Scientist: The target is a bacterial DUF1653 domain-containing protein: MKLPEPLPGRYRHYKGGEYEVVGVARHSESDEQLVVYRCLYDNNSLWVRPLAMFLETVPVDGRELPRFERIRAELPG

The starting antibody Fv, numbered sequentially along each chain, is: VH: QVQLVQSGAEVKKPGASVKVSCKGSGYTFEKYMIHWVRQAPGQRLEWIGEILAGRDFIKYNQKFKGRVTLTVDISASTAYMELSSLRSEDTAVYYCARGPDDPDSDILPIWGQGTLVTVSS VL: DVVMTQSPLSLPVTPGEPASISCRSSQSLDEGSGYTKLNWYLQKPGQSPQLLIYGVSNRASGVPDRFSGSGSGTDFTLKISRVEAEDVGVYYCMQSYNGLITFGQGTKVEIK

A model of the two together, with the target as the first chain:
């Protein structure tokens, strides 16, 4: 069973910084799939990025890192 | 107005080190990538590396790895590039440049004025 | 590393005439995401570089519409529809495929 990617939730970019993925949108004219996410360090501004680019890995110092890695927020205790 | 202001010209002997500063103003310093680029006389621009202030991300051009160190002082809104074991071919103008607020964008819309480093034997 | 090769290396022009600069990469810059990281900079005499074009064809803020960029794959072109005296300087293409930045050799545009 395939899970929808990317799942909504909190993500960390490989250069640092955290984002909240809202979902995936489809561009009405081009049919391109775009990940919609919120920049948590910049007045919660909304951003879009092509799905393939959001999901890809990036080479850093000989290692492959996810461009965006899903993280689990700690629940208030 | 967003500005990057670099430290003044330096004259160094071979084998020494140099540390060039780049002070940002008019923006939230830790939010943006700082790149370093050099240009030897009559030569093309050459990328040295990048550092994202306020985060643990640094990337170096492999050509300079082991001789270059990029650091930041967020409280002073200043980035630093230190190059060690200087050689005559390190004579160049050294620039800092700021990227946009998208960390995946490598465009360089804002540049410092440049710092001439002269390495003389 | 991706090698960027510009031609011509020297381009004398008469004001009011068009100019065209070619930039070729040693490997395709077409990323799977459909985003091509090919940019153009102008370095006027005695100045720092300034961004002209990003993402192949997008003009940076404040850049006149006489500047245009085009291309794909390994072949890219910067065009100036009518060269003005203030356009003299060295033009560089730049790529950042996989986050590694390299520049072309530069094309010196000068008034003949």
């Amino acid at each position: 069973m395939k899970l929808p990617e990317p799942l909504p939730g909190r993500y960390r970019h490989y250069k640092g910084g955290e984002y909240e993925v809202v979902g995936v949108a489809r561009h009405s004219e081009s049919d391109e799939q775009l990940v919609v996410y919120r920049c948590l360090y910049d007045n919660n501004s909304l951003w879009v990025r092509p799905l393939a680019m959001f999901l890809e890995t990036v080479p850093v110092d000989g290692r492959e890192l996810p461009r965006f890695e899903r993280i689990r927020a700690e629940l208030p205790g | 107005q967003v500005q990057l202001v670099q430290s003044g010209a330096e004259v160094k002997k071979p084998g020494a080190s140099v540390k060039v500063s780049c002070k940002g103003s008019g923006y939230t310093f830790e939010k943006y990538m700082i790149h370093w680029v050099r240009q030897a006389p009559g030569q093309r621009l050459e990328w040295i590396g990048e550092i994202l202030a306020g985060r643990d991300f640094i990337k170096y051009n492999q050509k300079f790895k082991g001789r270059v160190t990029l650091t930041v002082d967020i409280s002073a809104s200043t980035a630093y590039m230190e190059l060690s074991s200087l050689r005559s071919e390190d004579t160049a103008v050294y620039y800092c440049a700021r990227g946009p607020d998208d960390p995946d964008s490598d465009i360089l819309p804002i540049w410092g004025q440049g710092t001439l480093v002269t390495v003389s034997s | 590393d991706v090698v960027m090769t510009q031609s011509p290396l020297s381009l004398p022009v008469t004001p009011g005439e068009p100019a065209s600069i070619s930039c070729r990469s040693s490997q395709s810059l077409d990323e799977g995401s459909g985003y091509t990281k090919l940019n153009w900079y102008l370095q006027k005499p005695g100045q720092s570089p300034q961004l002209l074009i990003y993402g192949v064809s997008n003009r940076a803020s404040g850049v006149p519409d006489r500047f245009s960029g085009s291309g794909s794959g390994t072949d890219f072109t910067l065009k100036i529809s009518r060269v003005e005296a203030e356009d003299v300087g060295v033009y560089y293409c730049m790529q950042s495929y996989n986050g590694l930045i390299t520049f072309g050799q530069g094309t010196k545009v000068e008034i003949k």

Colleague: Every structure and every effect on binding here is computed, not measured in a laboratory.

Scientist: Does a variant with isoleucine in place of H:Asp104, in the heavy chain, gain or lose affinity?

Colleague: It loses a great deal of predicted affinity. This CDR-H3 aspartate hydrogen-bonds to the target's His13 and forms salt bridges with its Arg49 and Arg67. Isoleucine can do neither, which may explain the loss, though the variant cannot be placed reliably on the target.

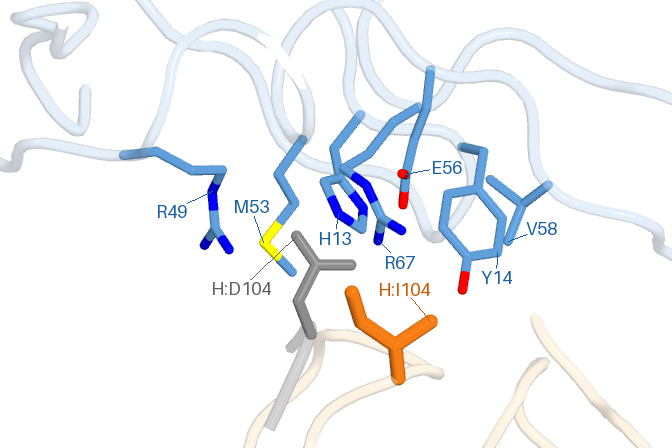
Isoleucine (orange) in place of H:Asp104 (gray), overlaid on the starting pose, with target residues including His13, Arg49 and Arg67 in blue. These views use one predicted model apiece and draw its polar contacts as dashes; only those that persist from model to model count as bonds in the text.

Scientist: How does phenylalanine in place of H:Arg55 alter the interaction?

Colleague: The modelled interaction is greatly enhanced. Both side chains lie against target Gly16 and Gly17 from CDR-H2, but the ring also reaches Tyr41. Glycines leave the backbone exposed, which probably suits a flat aromatic face. This variant becomes the parent, the design on which further swaps are made.

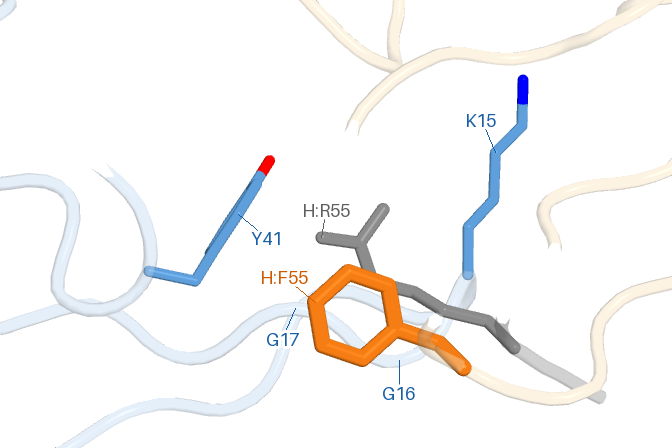
Phenylalanine in place of H:Arg55, with target Lys15, Gly16, Gly17 and Tyr41.

Scientist: Do glycine in place of H:Asp106 and, in the light chain, aspartate in place of L:Ser33 weaken or strengthen the grip?

Colleague: They weaken the predicted grip severely. Glycine removes a CDR-H3 salt bridge to target Lys15. In CDR-L1, aspartate loses serine's hydrogen bonds to target Glu56 and the Met53 backbone. The pose shifts too, and either swap could be responsible.

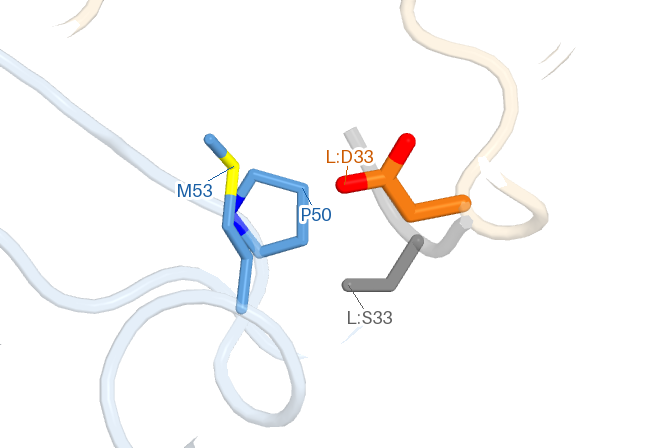
Aspartate in place of L:Ser33 near target Pro50 and Met53, with the parent overlaid on the new pose.

Scientist: Is binding worse or better with alanine in place of H:Glu50 and isoleucine in place of L:Asn98?

Colleague: Much worse, as computed. The CDR-H2 glutamate only grazes target Lys15, and alanine makes no lasting contact. In CDR-L3, isoleucine meets target Pro59 as asparagine does. Removing a negative charge near the lysine may matter, as may H:Phe55 leaving target Tyr41, but the swaps cannot be separated.

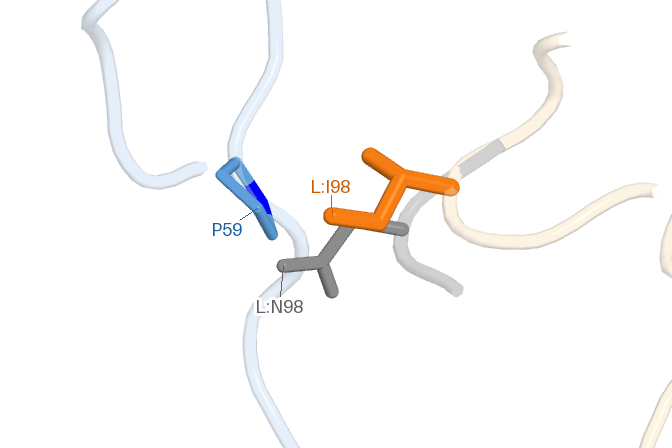
Isoleucine in place of L:Asn98, with target Pro59.

Scientist: Tell me if valine in place of L:Asp30 compromises binding.

Colleague: No, predicted binding is about the same, and the parent stays. Neither residue holds a contact with the target from this CDR-L1 position. Nearby L:Ser33 loses its hydrogen bonds to target Met53 and Glu56, apparently at little cost.

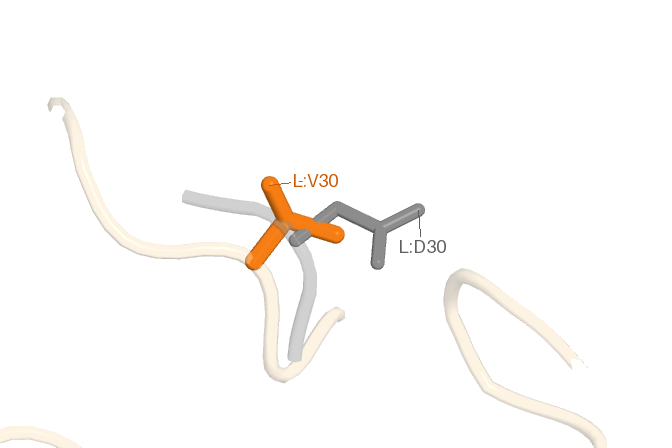
Valine in place of L:Asp30, with no target residue close enough to show.

Scientist: Does the variant with tyrosine in place of H:Asp102 gain or lose affinity against the parent?

Colleague: It is predicted to lose affinity heavily. Both residues rest against target Trp47 from CDR-H3, but only aspartate forms a salt bridge with Arg49. The charge seems to supply something an aromatic ring cannot replace.

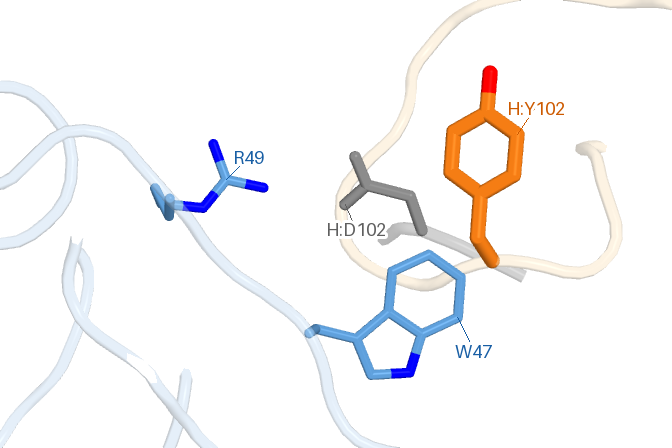
Tyrosine in place of H:Asp102, with target Trp47 and Arg49.

Scientist: How do tyrosine in place of L:Glu31 and arginine in place of L:Asn98 alter the interaction?

Colleague: The computed interaction is enhanced, making this the new parent. Where glutamate has no stable partner, the CDR-L1 tyrosine lies against target Met53 and Glu56 and hydrogen-bonds to Glu56 and Arg67. Arginine keeps the contact with target Pro59, adding a hydrogen bond to the Thr57 backbone and a salt bridge with Glu64. Both look useful, but they arrive together and the pose shifts, so neither takes sole credit.

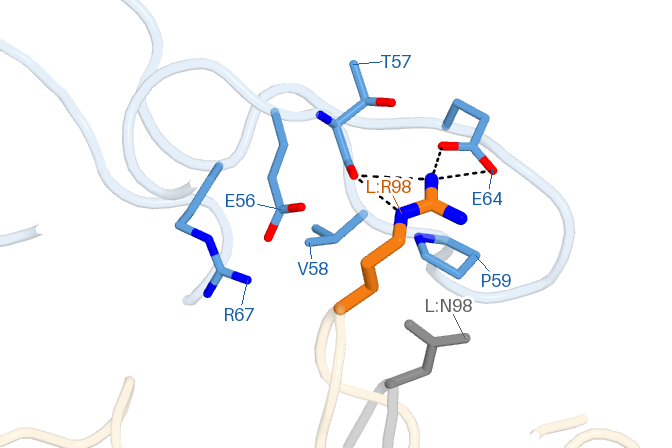
Arginine in place of L:Asn98, with target Thr57, Pro59 and Glu64.

Scientist: Does isoleucine in place of L:Ser33 weaken or strengthen the grip?

Colleague: Neither; the modelled grip is essentially unchanged, so the parent stays. Serine now touches and hydrogen-bonds to target Glu32. Isoleucine keeps the contact and bonds through its backbone, suggesting that the hydroxyl is dispensable.

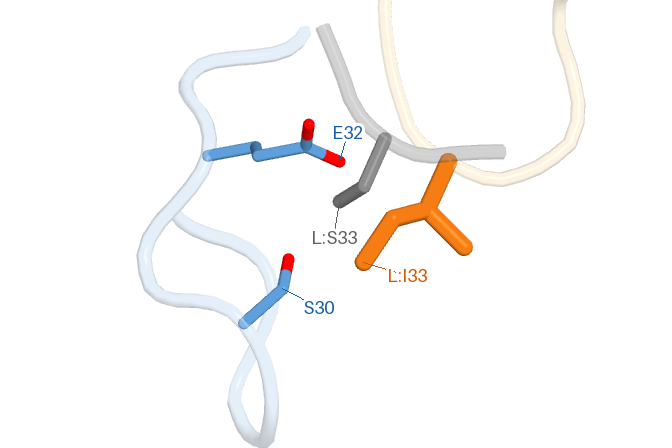
Isoleucine in place of L:Ser33, with target Ser30 and Glu32.

Scientist: Is binding worse or better with tyrosine in place of H:Asp104 and tryptophan in place of H:Asp106?

Colleague: Far worse, by prediction. Both rings contact target Lys15, and tyrosine hydrogen-bonds to target Tyr19. However, the aspartates' salt bridges to Arg49, Arg67 and Lys15 disappear, as does the one from H:Asp102 to Arg49. Bulk seems a poor substitute for charge on this basic patch of the target.

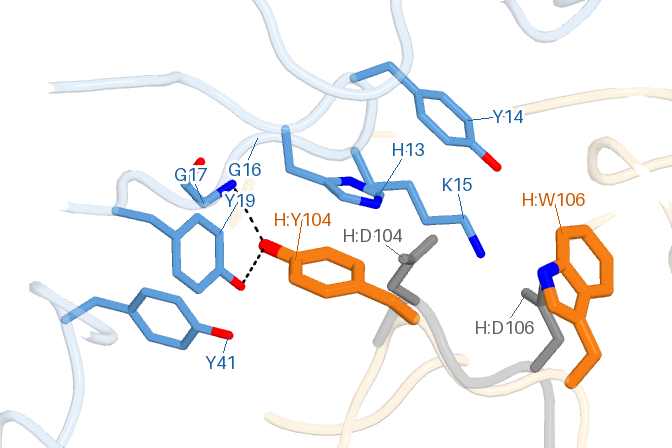
Tyrosine in place of H:Asp104 and tryptophan in place of H:Asp106, with target His13, Lys15 and Tyr19.

Scientist: Do proline in place of L:Gly32 and threonine in place of L:Ser33 compromise binding?

Colleague: Yes, predicted binding is compromised. Proline adds a contact with target Ala52 where glycine has none, and threonine preserves serine's interactions with Glu32. Yet both H:Asp104 and L:Tyr31 lose interactions with target Arg67. A stiffer CDR-L1 might be the cause, although proline's effect is not isolated.

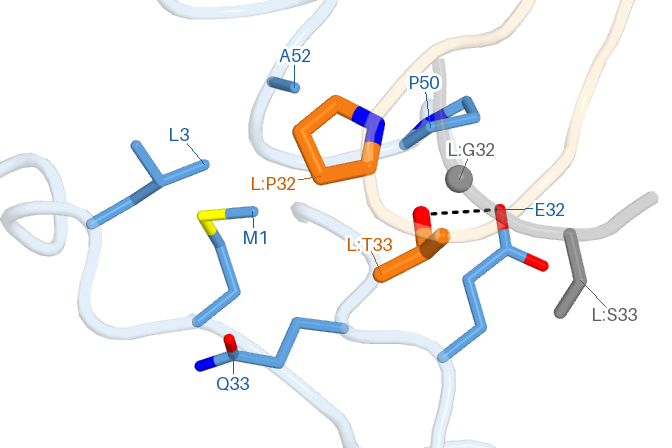
Proline in place of L:Gly32 and threonine in place of L:Ser33 near target Glu32 and Ala52, with the parent overlaid on the new pose.

Scientist: Does the variant with histidine in place of L:Arg98 gain or lose affinity?

Colleague: Its computed affinity falls sharply. Histidine still touches target Pro59 but loses the Glu64 salt bridge and the hydrogen bond to the Thr57 backbone. It is shorter and mostly uncharged, so arginine's reach and charge probably matter here.

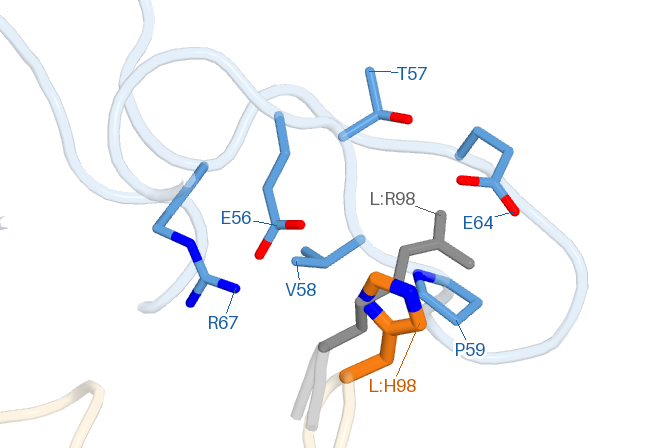
Histidine in place of L:Arg98, with target Thr57, Pro59 and Glu64.

Scientist: How do leucine in place of H:Asp102 and phenylalanine in place of L:Ser33 alter the interaction?

Colleague: The predicted interaction is diminished. Leucine keeps the contact with target Trp47 but forfeits the Arg49 salt bridge. Phenylalanine trades serine's hydrogen bond for broader contact with target His27, Glu32, Leu34 and Pro50. The missing charge plausibly outweighs that added surface, in keeping with the tyrosine swap at H:Asp102.

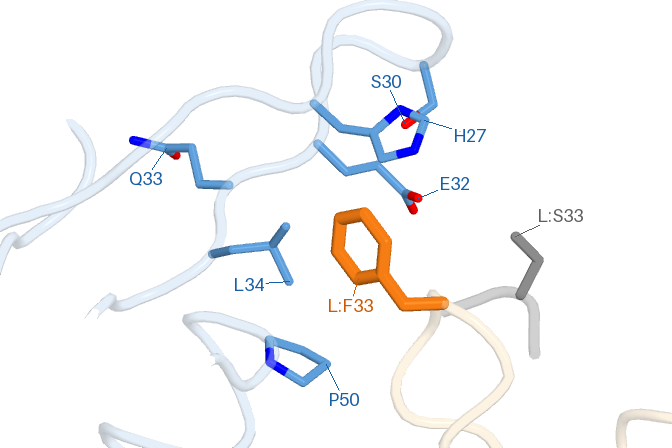
Phenylalanine in place of L:Ser33 near target His27, Glu32, Leu34 and Pro50, with the parent overlaid on the new pose.

Scientist: Do valine in place of H:Phe55 and leucine in place of H:Asp102 weaken or strengthen the grip?

Colleague: They greatly weaken the modelled grip. Phenylalanine covers target Lys15, Gly16, Gly17 and Tyr41, whereas the small valine merely brushes Lys15. Leucine again cannot pair with target Arg49, and H:Asp104 loses its salt bridge to Arg67. Both swaps may contribute.

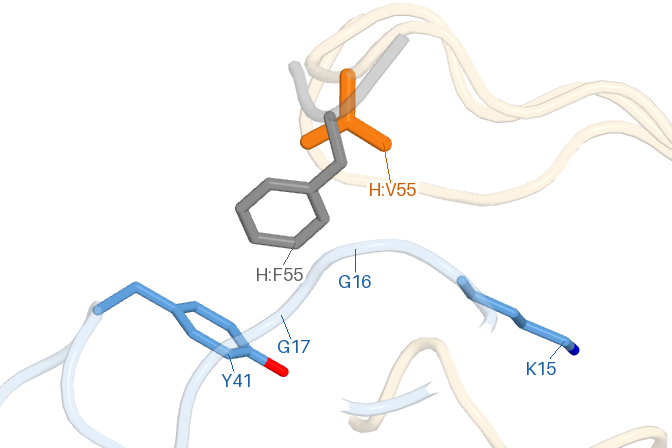
Valine in place of H:Phe55, with target Lys15, Gly16, Gly17 and Tyr41.

Scientist: Is binding worse or better with methionine in place of L:Tyr31?

Colleague: Worse, as predicted. Methionine retains the contact with target Met53 but lacks tyrosine's hydrogen bonds to Glu56 and Arg67. This site appears to reward a polar tip as well as a hydrophobic body.

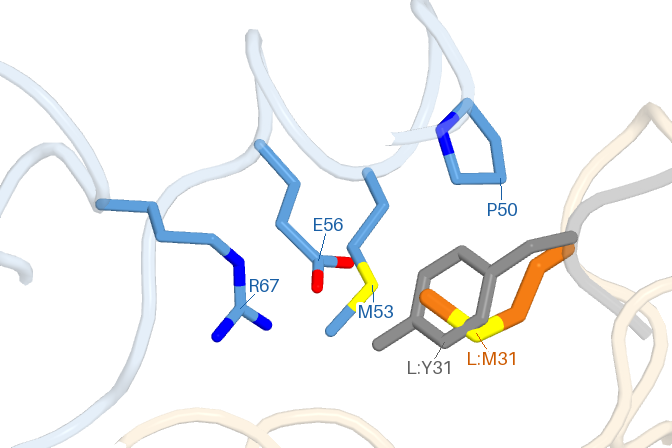
Methionine in place of L:Tyr31, with target Pro50, Met53, Glu56 and Arg67.

Scientist: Tell me if valine in place of H:Met33 and isoleucine in place of L:Ser33 compromise binding.

Colleague: They don't; they strengthen predicted binding, and this variant becomes the parent. In CDR-H1, methionine leans on target Lys15, which valine scarcely reaches. Isoleucine again bonds to target Glu32 through its backbone, while L:Tyr35 gains contacts with Val48 and Arg49. Isoleucine alone does the same without benefit, which points to valine or the combination. The contacts do not explain why.

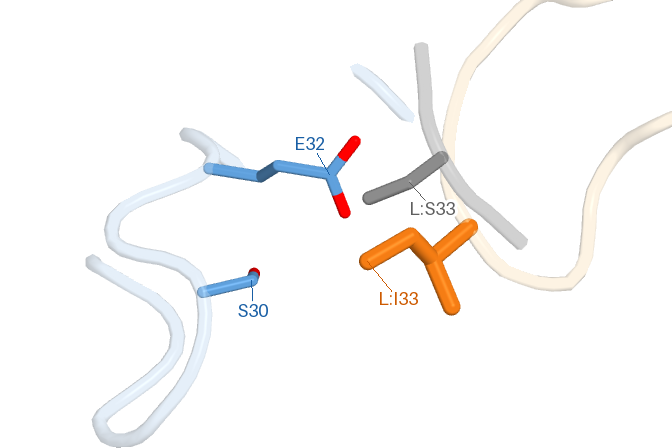
Isoleucine in place of L:Ser33, with target Ser30 and Glu32.

Scientist: Does the variant with leucine in place of H:Phe57 gain or lose affinity?

Colleague: It is expected to lose a great deal. The CDR-H2 ring spans target Tyr14, Lys15 and Val60, while leucine reaches only Lys15. Being hydrophobic seems insufficient without the ring's breadth.

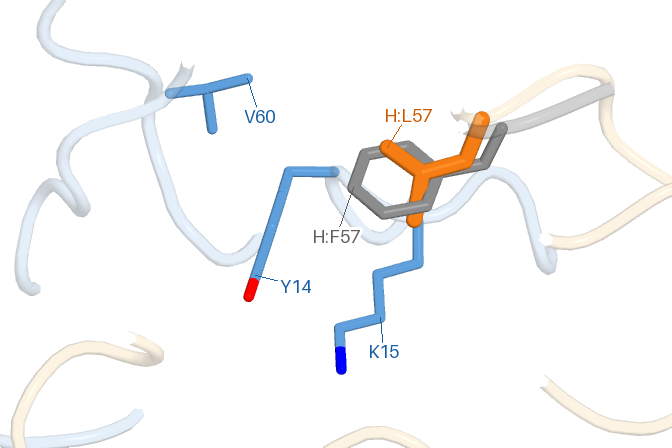
Leucine in place of H:Phe57, with target Tyr14, Lys15 and Val60.

Scientist: How do aspartate in place of H:Val33 and asparagine in place of H:Asp104 alter the interaction?

Colleague: The computed interaction is greatly diminished. The new aspartate turns a glancing contact with target Lys15 into a salt bridge. Asparagine hydrogen-bonds to target His13 and Tyr19 but loses the bridges to Arg49 and Arg67. Since it has nearly aspartate's shape, lost charge is a likely cause, though the other swap may share the blame.

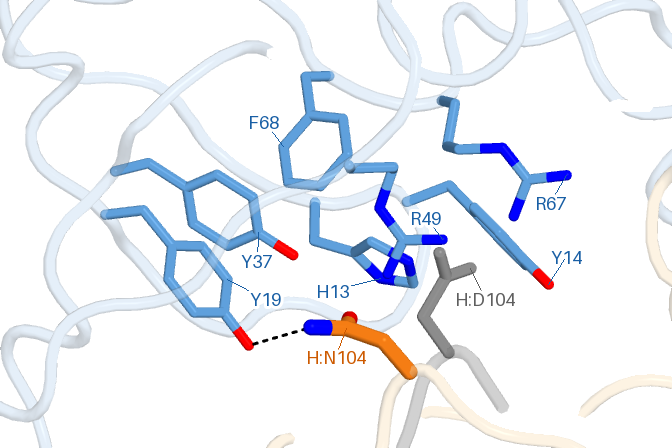
Asparagine in place of H:Asp104, with target His13, Tyr19, Arg49 and Arg67.

Scientist: Do tyrosine in place of H:Phe57 and methionine in place of L:Leu100 weaken or strengthen the grip?

Colleague: Neither; the predicted grip is essentially unchanged, and the parent stays. Tyrosine keeps a ring against target Tyr14 and Lys15, though it misses Val60. In CDR-L3, methionine meets target Pro59 as leucine does. Both swaps seem to conserve the chemistry that matters.

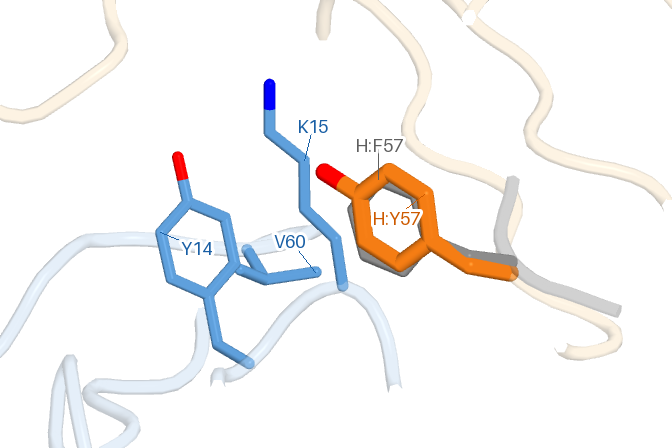
Tyrosine in place of H:Phe57, with target Tyr14, Lys15 and Val60.

Scientist: Which variant ranks best overall?

Colleague: The one carrying H:Val33, H:Phe55, L:Tyr31, L:Ile33 and L:Arg98. It is predicted to bind far better than the start, with a confidently modelled interface.

Its sequence is: VH: QVQLVQSGAEVKKPGASVKVSCKGSGYTFEKYVIHWVRQAPGQRLEWIGEILAGFDFIKYNQKFKGRVTLTVDISASTAYMELSSLRSEDTAVYYCARGPDDPDSDILPIWGQGTLVTVSS VL: DVVMTQSPLSLPVTPGEPASISCRSSQSLDYGIGYTKLNWYLQKPGQSPQLLIYGVSNRASGVPDRFSGSGSGTDFTLKISRVEAEDVGVYYCMQSYRGLITFGQGTKVEIK

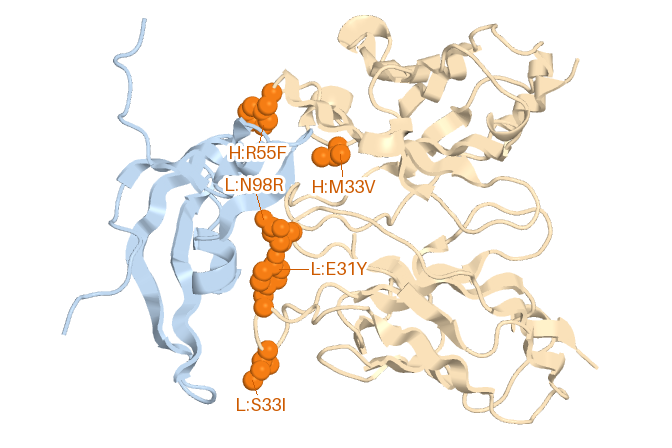
The whole final complex, with the target pale blue, the binder pale orange and side chains that differ from the start as orange spheres.

Scientist: What does this target want from a binder?

Colleague: The predictions favor an acidic CDR-H3, with H:Asp102 facing target Arg49, H:Asp104 facing His13, Arg49 and Arg67, and H:Asp106 facing Lys15. In CDR-H2 they favor aromatic rings: H:Phe55 over target Gly16, Gly17 and Tyr41, and H:Phe57, or tyrosine there, against Tyr14 and Lys15.

In the light chain, they favor long side chains with polar ends, L:Tyr31 reaching target Glu56 and Arg67, and L:Arg98 reaching Thr57 and Glu64. H:Val33 and L:Ile33 are favored as a pair, while L:Asp30 tolerates valine.

They argue against removing the CDR-H3 charges, even for extra contact surface, against trading the CDR-H2 rings for smaller aliphatic side chains, and against light-chain swaps that still touch target Met53 or Pro59 but give up the surrounding hydrogen bonds and salt bridge.